# A nanobody against a clostridial DUF4879 protein

A threonine, flanked by an aspartate and an asparagine, sits on a loop of the target, a DUF4879 domain-containing protein from Clostridia. Beside it run strands bearing tyrosines, aliphatic side chains and acidic groups. The binder addressing this site is a nanobody, numbered sequentially along its chain, as is the target. Every structure and binding effect described here is computed rather than measured.

Target sequence: MTVGSVSFAAPAAPLTDVMVYAVGSEQYGQYEYLDYDQIRTVEDHGGDPFYIVTADYGYSRQSSRIAKLNGIKLDYIGTEDIDTNGDSIVDVFLHYWDASGQTGGEFTYQATSENAPWNTYSDSIIIR

Starting nanobody: QVQLQESGGGLVQAGGSLKLSCTASGLTLSKSLAGWFRQIARKKREFVASILSGDAYINYLDSVKGRFIISRDDAKNTLYLQMNSLKPEDTAVYYCAARELLGPGSSSTGYKYWGQGTQVTVSS

Folding the sequences together gives this model.
């Protein structure tokens, strides 16, 4: 699978980390963007819509991406591809997960690298 | 209308330090991809450092790693580049760049907004 406007077969960068990137919801009225290593949201979230955004740093296997709120798997909405250094090679993937109609709780995310060495990374946050 | 304004460039001796600033208007840097690029005379503009919203992801050009530190002050909507242990080869015009995040189903391969640049000159 190619990303961006250039179509060529290049080795995909392995996944090196994941994180919970942002939470947006009707209750807060916008996205709250999270700091690295943040363990709890500052704002209260919930309602409809209610979206949680995770970041993959590198390529993960699609079937390995598991997002859960209070132990219940969330539906995938879509991904934004980010090229952080302007070289036309995507290096960050923001995945959107649908928590609409729910309230806060423990959110967990994990994903496994598409390529060697096939490590699994995870992150979690308490959403108020 | 988005505007980016750099400051803090100047002349400095090798081994010295400078801190560059970039104040943004019309764009919230804490919710954006933001970064620094430089153009060394007679060379293509090159990536130096980037910070993705919330300090979530910081990336550096290998040759500046450990010497340069990108950061952001959200209250001032200002991006910084702390440049330490400067070398003559760091002499360049430094540009601030940014773009907003677009949401699911989007792909972007570049920075949309650019400052006019600030000259950094490192003498030996």
């Amino acid at each position: 699978m190619t990303v961006g406007s250039v179509s060529f077969a290049a080795p995909a960068a392995p996944l090196t980390d994941v994180m919970v990137y942002a939470v947006g919801s009707e209750q807060y009225g916008q996205y709250e963007y999270l700091d690295y290593d943040q363990i709890r949201t500052v704002e209260d979230h919930g309602g409809d819509p209610f979206y949680i955004v995770t970041a993959d740093y590198g390529y993960s296997r699609q079937s390995s991406r598991i997002a859960k709120l209070n132990g219940i798997k969330l539906d995938y909405i879509g991904t934004e591809d980010i090229d952080t250094n302007g070289d036309s090679i995507v290096d960050v993937f923001l995945h959107y997960w649908d928590a609409s109609g729910q309230t806060g709780g423990e959110f967990t995310y994990q994903a496994t690298s598409e390529n060697a060495p096939w490590n699994t990374y995870s992150d979690s946050i308490i959403i108020r | 209308q988005v505007q980016l304004q750099e400051s803090g460039g100047g002349l400095v001796q090798a081994g010295g330090s400078l801190k560059l600033s970039c104040t943004a208007s019309g764009l919230t840097l804490s919710k954006s991809l933001a970064g620094w690029f430089r153009q060394i005379a007679r060379k293509k503009r090159e990536f130096v450092a980037s910070i993705l919203s919330g300090d979530a992801y910081i990336n550096y050009l290998d040759s500046v790693k450990g010497r340069f530190i990108i950061s952001r002050d959200d209250a001032k909507n200002t991006l910084y580049l702390q440049m330490n242990s400067l070398k003559p080869e760091d002499t360049a015009v430094y540009y601030c760049a940014a773009r907003e995040l677009l949401g699911p189903g989007s792909s972007s391969t570049g920075y949309k907004y650019w400052g006019q640049g600030t000259q950094v000159t490192v003498s030996s």

In the starting model, the nanobody's L33, S50, Y57 and Y111 gather around target T84, while its CDR3 runs along the strand containing target E80. Each round alters the working design, the best so far, and is compared with it.

## Round 1: S to Y at position 50

Swapping S to Y at position 50, in CDR2, is predicted to impair binding severely. The serine rests against target T84 and hydrogen-bonds to its backbone. The variant yields no reliable complex, perhaps because a bulky ring cannot fit where a small hydroxyl reaches the main chain.

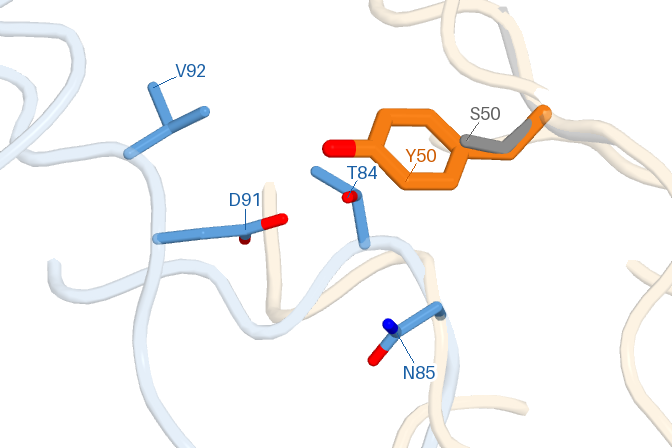
S to Y at position 50 near target T84, N85, D91 and V92, with the variant laid onto the earlier pose, the old side chain gray, the new one orange and target residues blue. Each close-up shows one of several predicted models, with close polar atoms joined by dashes; a bond that most other predictions lack is treated as absent in the text.

## Round 2: R to W at position 99

With R to W at position 99, in CDR3, predicted affinity is far lower. The arginine forms a salt bridge with target E80, which neutral tryptophan cannot replace. That loss is a plausible cause, though the variant's placement is too uncertain to inspect.

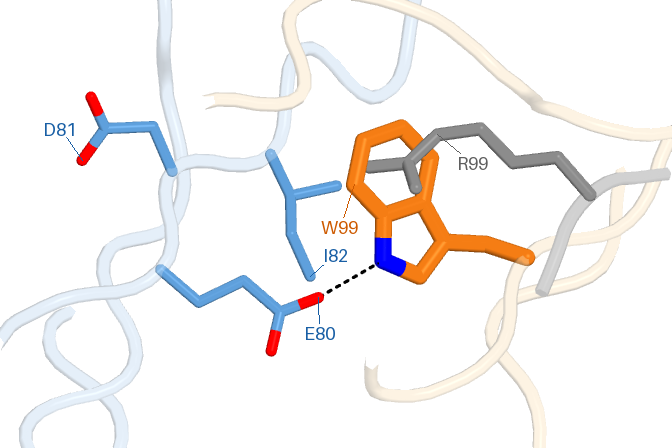
R to W at position 99, beside target E80, D81 and I82.

## Round 3: L to R at position 33

The CDR1 swap of L to R at position 33 gives a much poorer predicted binder. The leucine lies against target T84, whereas the arginine variant finds no dependable fit. A long, charged side chain probably suits this close contact badly, despite the acidic residues nearby.

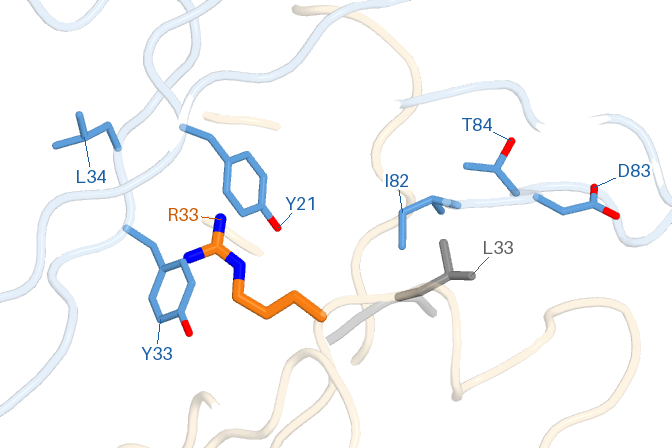
L to R at position 33, near target Y21, I82, D83 and T84.

## Round 4: L to P at position 101

Changing L to P at position 101, in CDR3, is predicted to diminish binding. Leucine contacts target Y21, while proline only grazes target Y33. Nanobody N59 gains a hydrogen bond to target T84, but this apparently cannot offset the lost nonpolar contact or the constraint on the loop.

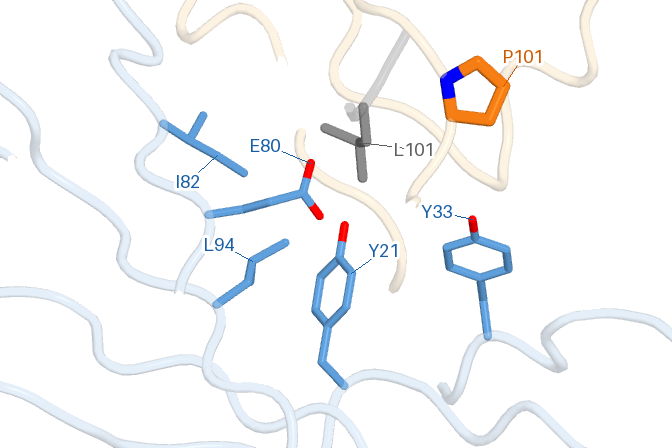
L to P at position 101, near target Y21, Y33 and I82.

## Round 5: K to R at position 31, P to M at position 104

With K to R at position 31 in CDR1 and P to M at position 104 in CDR3, predicted binding is improved. R31 keeps the lysine's contact with target Y33 but loses its hydrogen bond to target Q30. M104 retains target Y96 and trades target G78 for I77, a natural partner for a flexible, nonpolar chain.

Elsewhere, nanobody F37 meets target G86, L101 meets target I82, and N59 hydrogen-bonds to target T84, while nanobody A56 loses its hold on target M19, Y21 and Y57. Neither swap can be credited alone, and both enter the working design.

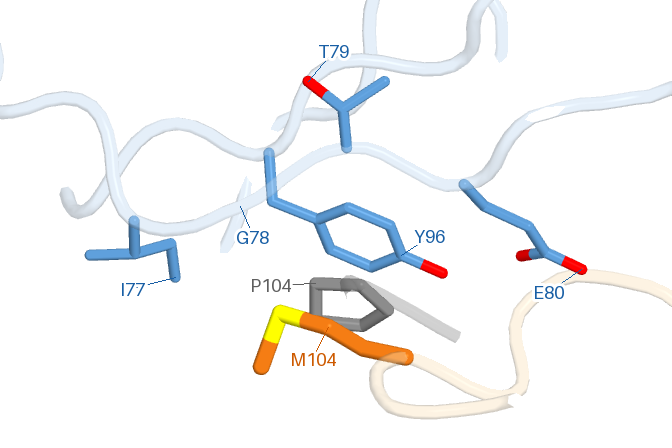
P to M at position 104, near target I77, G78 and Y96.

## Round 6: L to F at position 52, S to R at position 108

Pairing L to F at position 52 in CDR2 with S to R at position 108 in CDR3 lowers predicted affinity. The leucine touches target V92, and phenylalanine adds target Y21, Y57 and I82. Position 108 merely brushes target D81 before and after. The contacts do not explain the decline, a reminder that touching more need not mean fitting better.

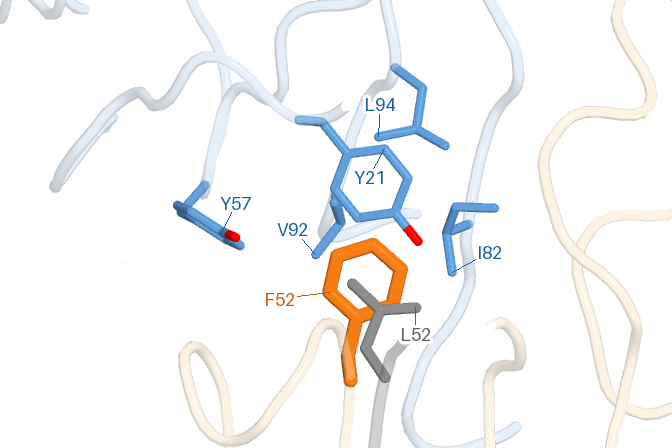
L to F at position 52, among target Y21, Y57, I82, V92 and L94.

## Round 7: L to R at position 52

Replacing L with R at position 52 is predicted to diminish binding sharply. The leucine's contact with target V92 gives way to a complex that cannot be modelled with confidence. These surroundings are largely aromatic and aliphatic, so burying a charge here is probably costly.

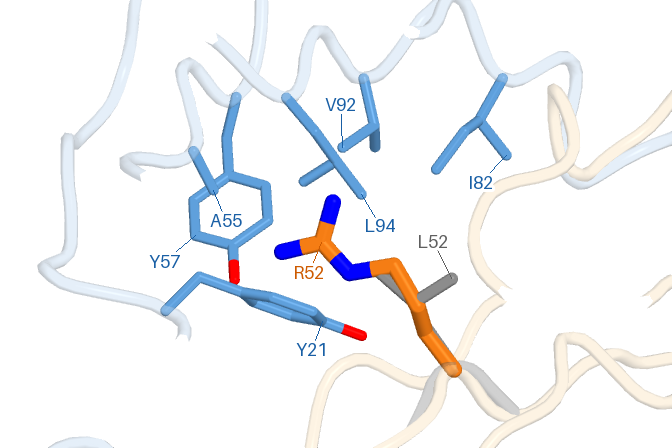
L to R at position 52, laid onto the earlier pose near target Y21, Y57, I82 and V92.

## Round 8: S to N at position 108

After S to N at position 108, predicted binding is essentially unchanged. Both small polar residues only skim target D81, suggesting that this side chain contributes little. The working design keeps serine.

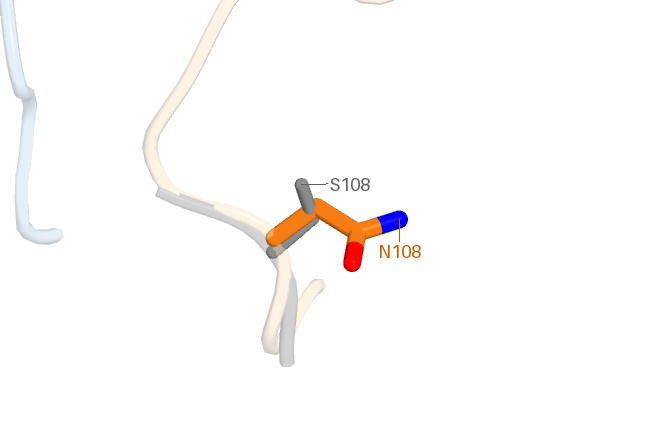
S to N at position 108, with no target residue close enough to be drawn.

## Round 9: S to M at position 53, L to H at position 101

Together, S to M at position 53 in CDR2 and L to H at position 101 make a far poorer predicted binder. M53 exchanges a hydrogen bond to target Y21 for packing against target Y21 and Y33. H101 leaves target I82 for Y21.

CDR3 gains backbone hydrogen bonds to target T79 and D81, but nanobody L102 loses target Y21 and Y31, and nanobody F37 loses target G86. The missing hydroxyl, the more polar residue at 101, or both may be responsible.

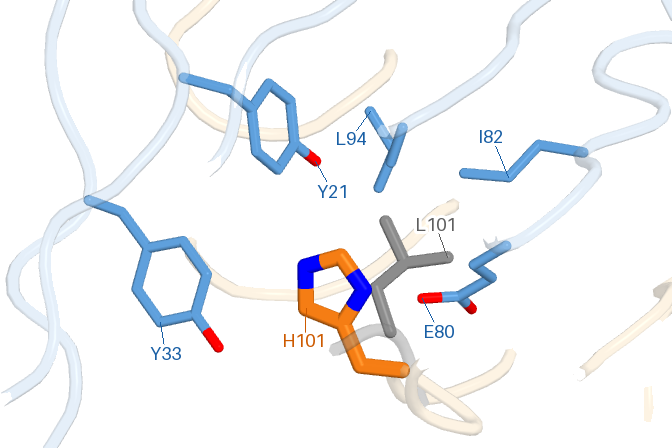
L to H at position 101, near target Y21, Y33 and I82.

## Round 10: Y to H at position 111

For Y to H at position 111, in CDR3, predicted binding is greatly reduced. Tyrosine both leans on target T84 and hydrogen-bonds to its backbone. Histidine, presumably too short for this role, makes no lasting target contact. The wider interface also shifts, and nanobody G103 loses its backbone hydrogen bond to target E80.

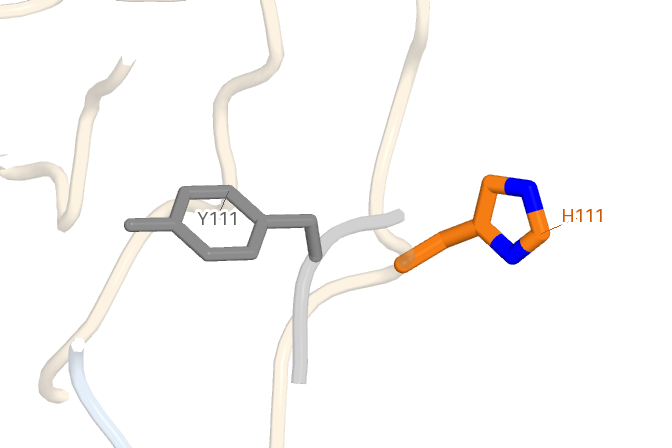
Y to H at position 111, with the old binder laid onto the new pose and no target residue near enough to be drawn.

## Round 11: G to L at position 54, Y to E at position 57

The CDR2 pair of G to L at position 54 and Y to E at position 57 is predicted to impair binding. Glycine hardly reaches target L34 and D35, while leucine contacts target Y33. At 57, glutamate still touches the target's own Y57 but gives up target T84 and V92, and nanobody N59 loses its bond to target T84. Trading a ring for a negative charge on an acidic target may be the cost, though the swaps are not separated.

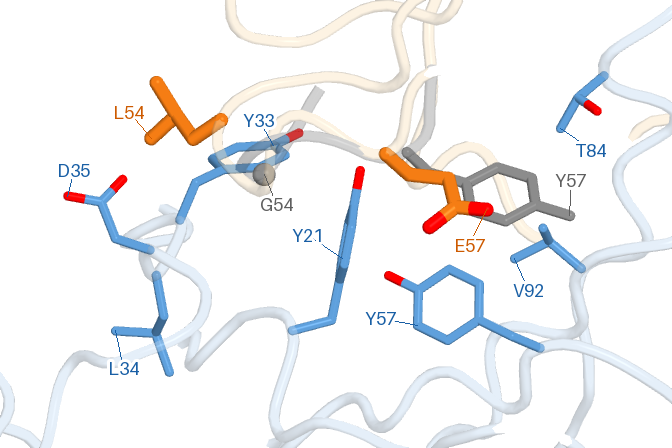
Y to E at position 57 and G to L at position 54, near target Y33, Y57, T84 and V92.

## Round 12: G to N at position 54

Swapping G to N at position 54 is predicted to boost binding. Where glycine makes almost no contact, asparagine rests on target M19 and hydrogen-bonds to the backbone of target L34. Its compact amide seems suited to an edge offering both nonpolar surface and a free backbone group. N54 joins the working design.

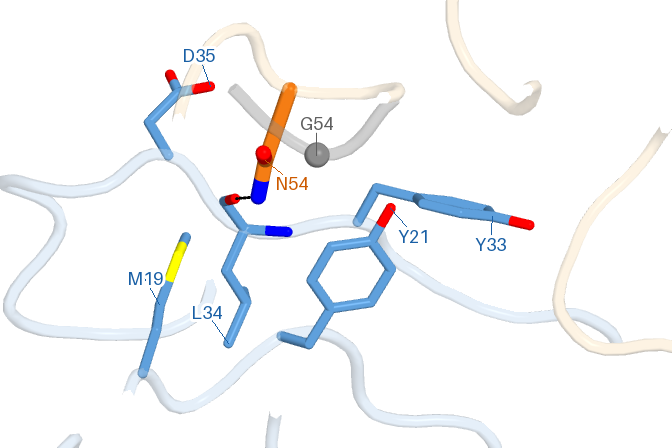
G to N at position 54, beside target M19, L34 and D35.

## Round 13: L to Y at position 33, E to R at position 100

With L to Y at position 33 and, in CDR3, E to R at position 100, predicted affinity is much lower. Nanobody L33 sits against target T84, while E100 only just reaches target E80. Reversing that charge looks attractive on paper, yet no credible complex emerges. Crowding at 33 would agree with round 3, but either swap could be at fault.

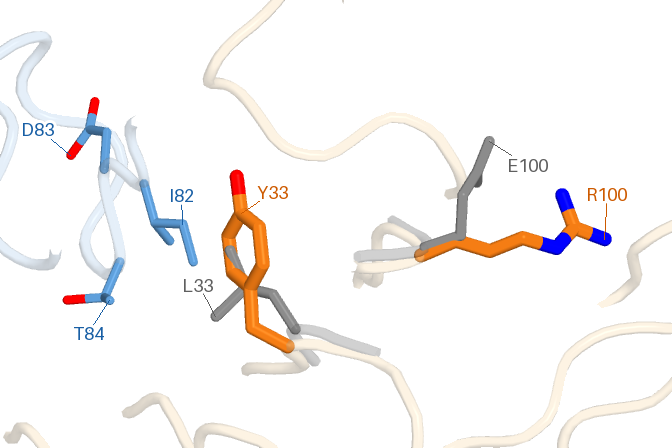
L to Y at position 33 and E to R at position 100, with target I82, D83 and T84.

## Round 14: R to G at position 99, L to P at position 101

Combining R to G at position 99 with L to P at position 101 is predicted to impair binding heavily. The swaps remove the side chains that pair with target E80 and cover target I82, and the binding mode becomes uncertain. Both positions also fare badly when changed alone, so both losses may contribute.

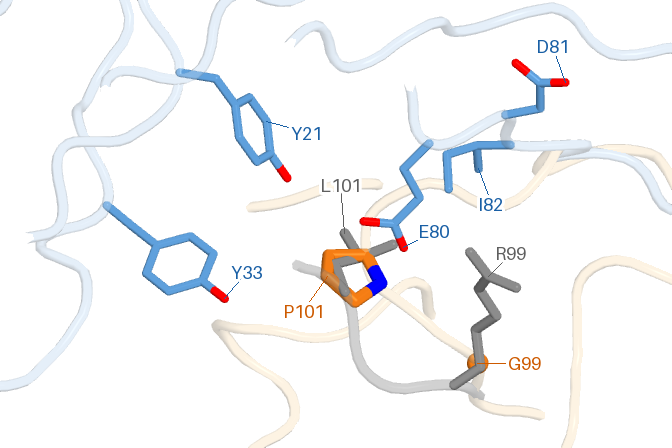
L to P at position 101 and R to G at position 99, laid onto the earlier pose near target Y21, E80 and I82.

## Round 15: L to P at positions 33 and 102

Changing L to P at position 33 and L to P at position 102 leaves predicted binding far weaker. Nanobody L33 contacts target T84. L102, in CDR3, nestles among target Y21, Y31, Y33 and V53, and its backbone hydrogen-bonds to target E80. Proline has less reach and no backbone NH to donate, which may explain why no trustworthy complex forms, though the blame cannot be divided.

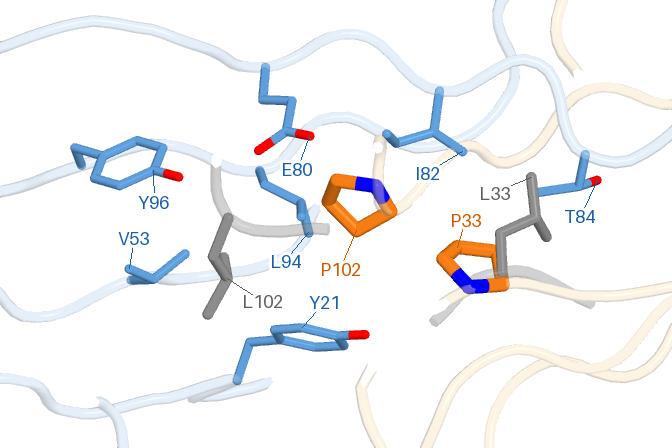
L to P at positions 102 and 33, laid onto the earlier pose near target Y21, V53, E80 and T84.

## Round 16: A to F at position 56, G to M at position 103

With A to F at position 56 in CDR2 and G to M at position 103 in CDR3, predicted affinity is higher. Alanine scarcely meets target M19 and Y57, whereas phenylalanine lies against target D17, Y36 and Y57. M103 preserves the backbone hydrogen bond to target E80, and nanobody M104 gains target G78. The new aromatic contact is a plausible source of the gain, but it is not tested alone. Both swaps are kept.

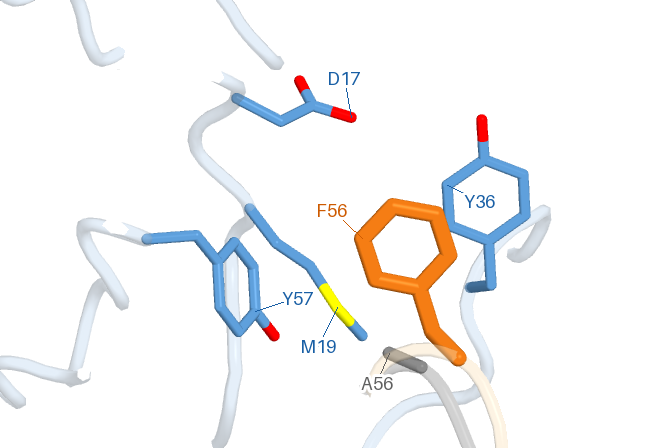
A to F at position 56, among target D17, M19, Y36 and Y57.

## The resulting design

The design from round 16 is the best overall and a far better predicted binder than the starting nanobody. It carries R31, N54, F56, M103 and M104. Its interface is modelled with confidence, with N54 now hydrogen-bonding to target Y57.

Final nanobody: QVQLQESGGGLVQAGGSLKLSCTASGLTLSRSLAGWFRQIARKKREFVASILSNDFYINYLDSVKGRFIISRDDAKNTLYLQMNSLKPEDTAVYYCAARELLMMGSSSTGYKYWGQGTQVTVSS

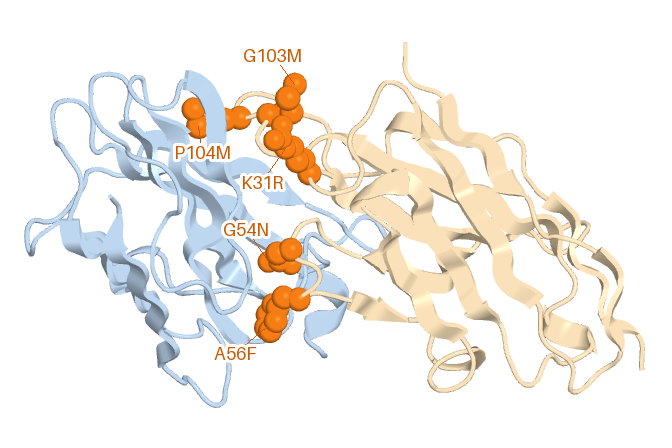
The whole final complex, with the target pale blue, the nanobody pale orange and the side chains that differ from the start as orange spheres.

## What this target wants from a binder

Around target T84, the predictions favor leucine at nanobody position 33, a small serine at 50 and a long tyrosine at 111, the last two bonding to the target's backbone. At target E80, they favor arginine at 99, alongside backbone hydrogen bonds from 102 and 103.

Across the target's nonpolar strands, the favored designs keep leucines at nanobody positions 52, 101 and 102, serine at 53 and tyrosine at 57, although 53, 57 and 102 are only changed in pairs. Predicted gains come from asparagine at 54 and from two paired changes: arginine at 31 with methionine at 104, and phenylalanine at 56 with methionine at 103.

The predictions argue against bulk at 50, positive charge at 33 or 52, proline at 101, a shorter ring at 111 and loss of the salt bridge from 99. They favor preserving the contacts at target T84 and E80 while building out from the edges of the interface.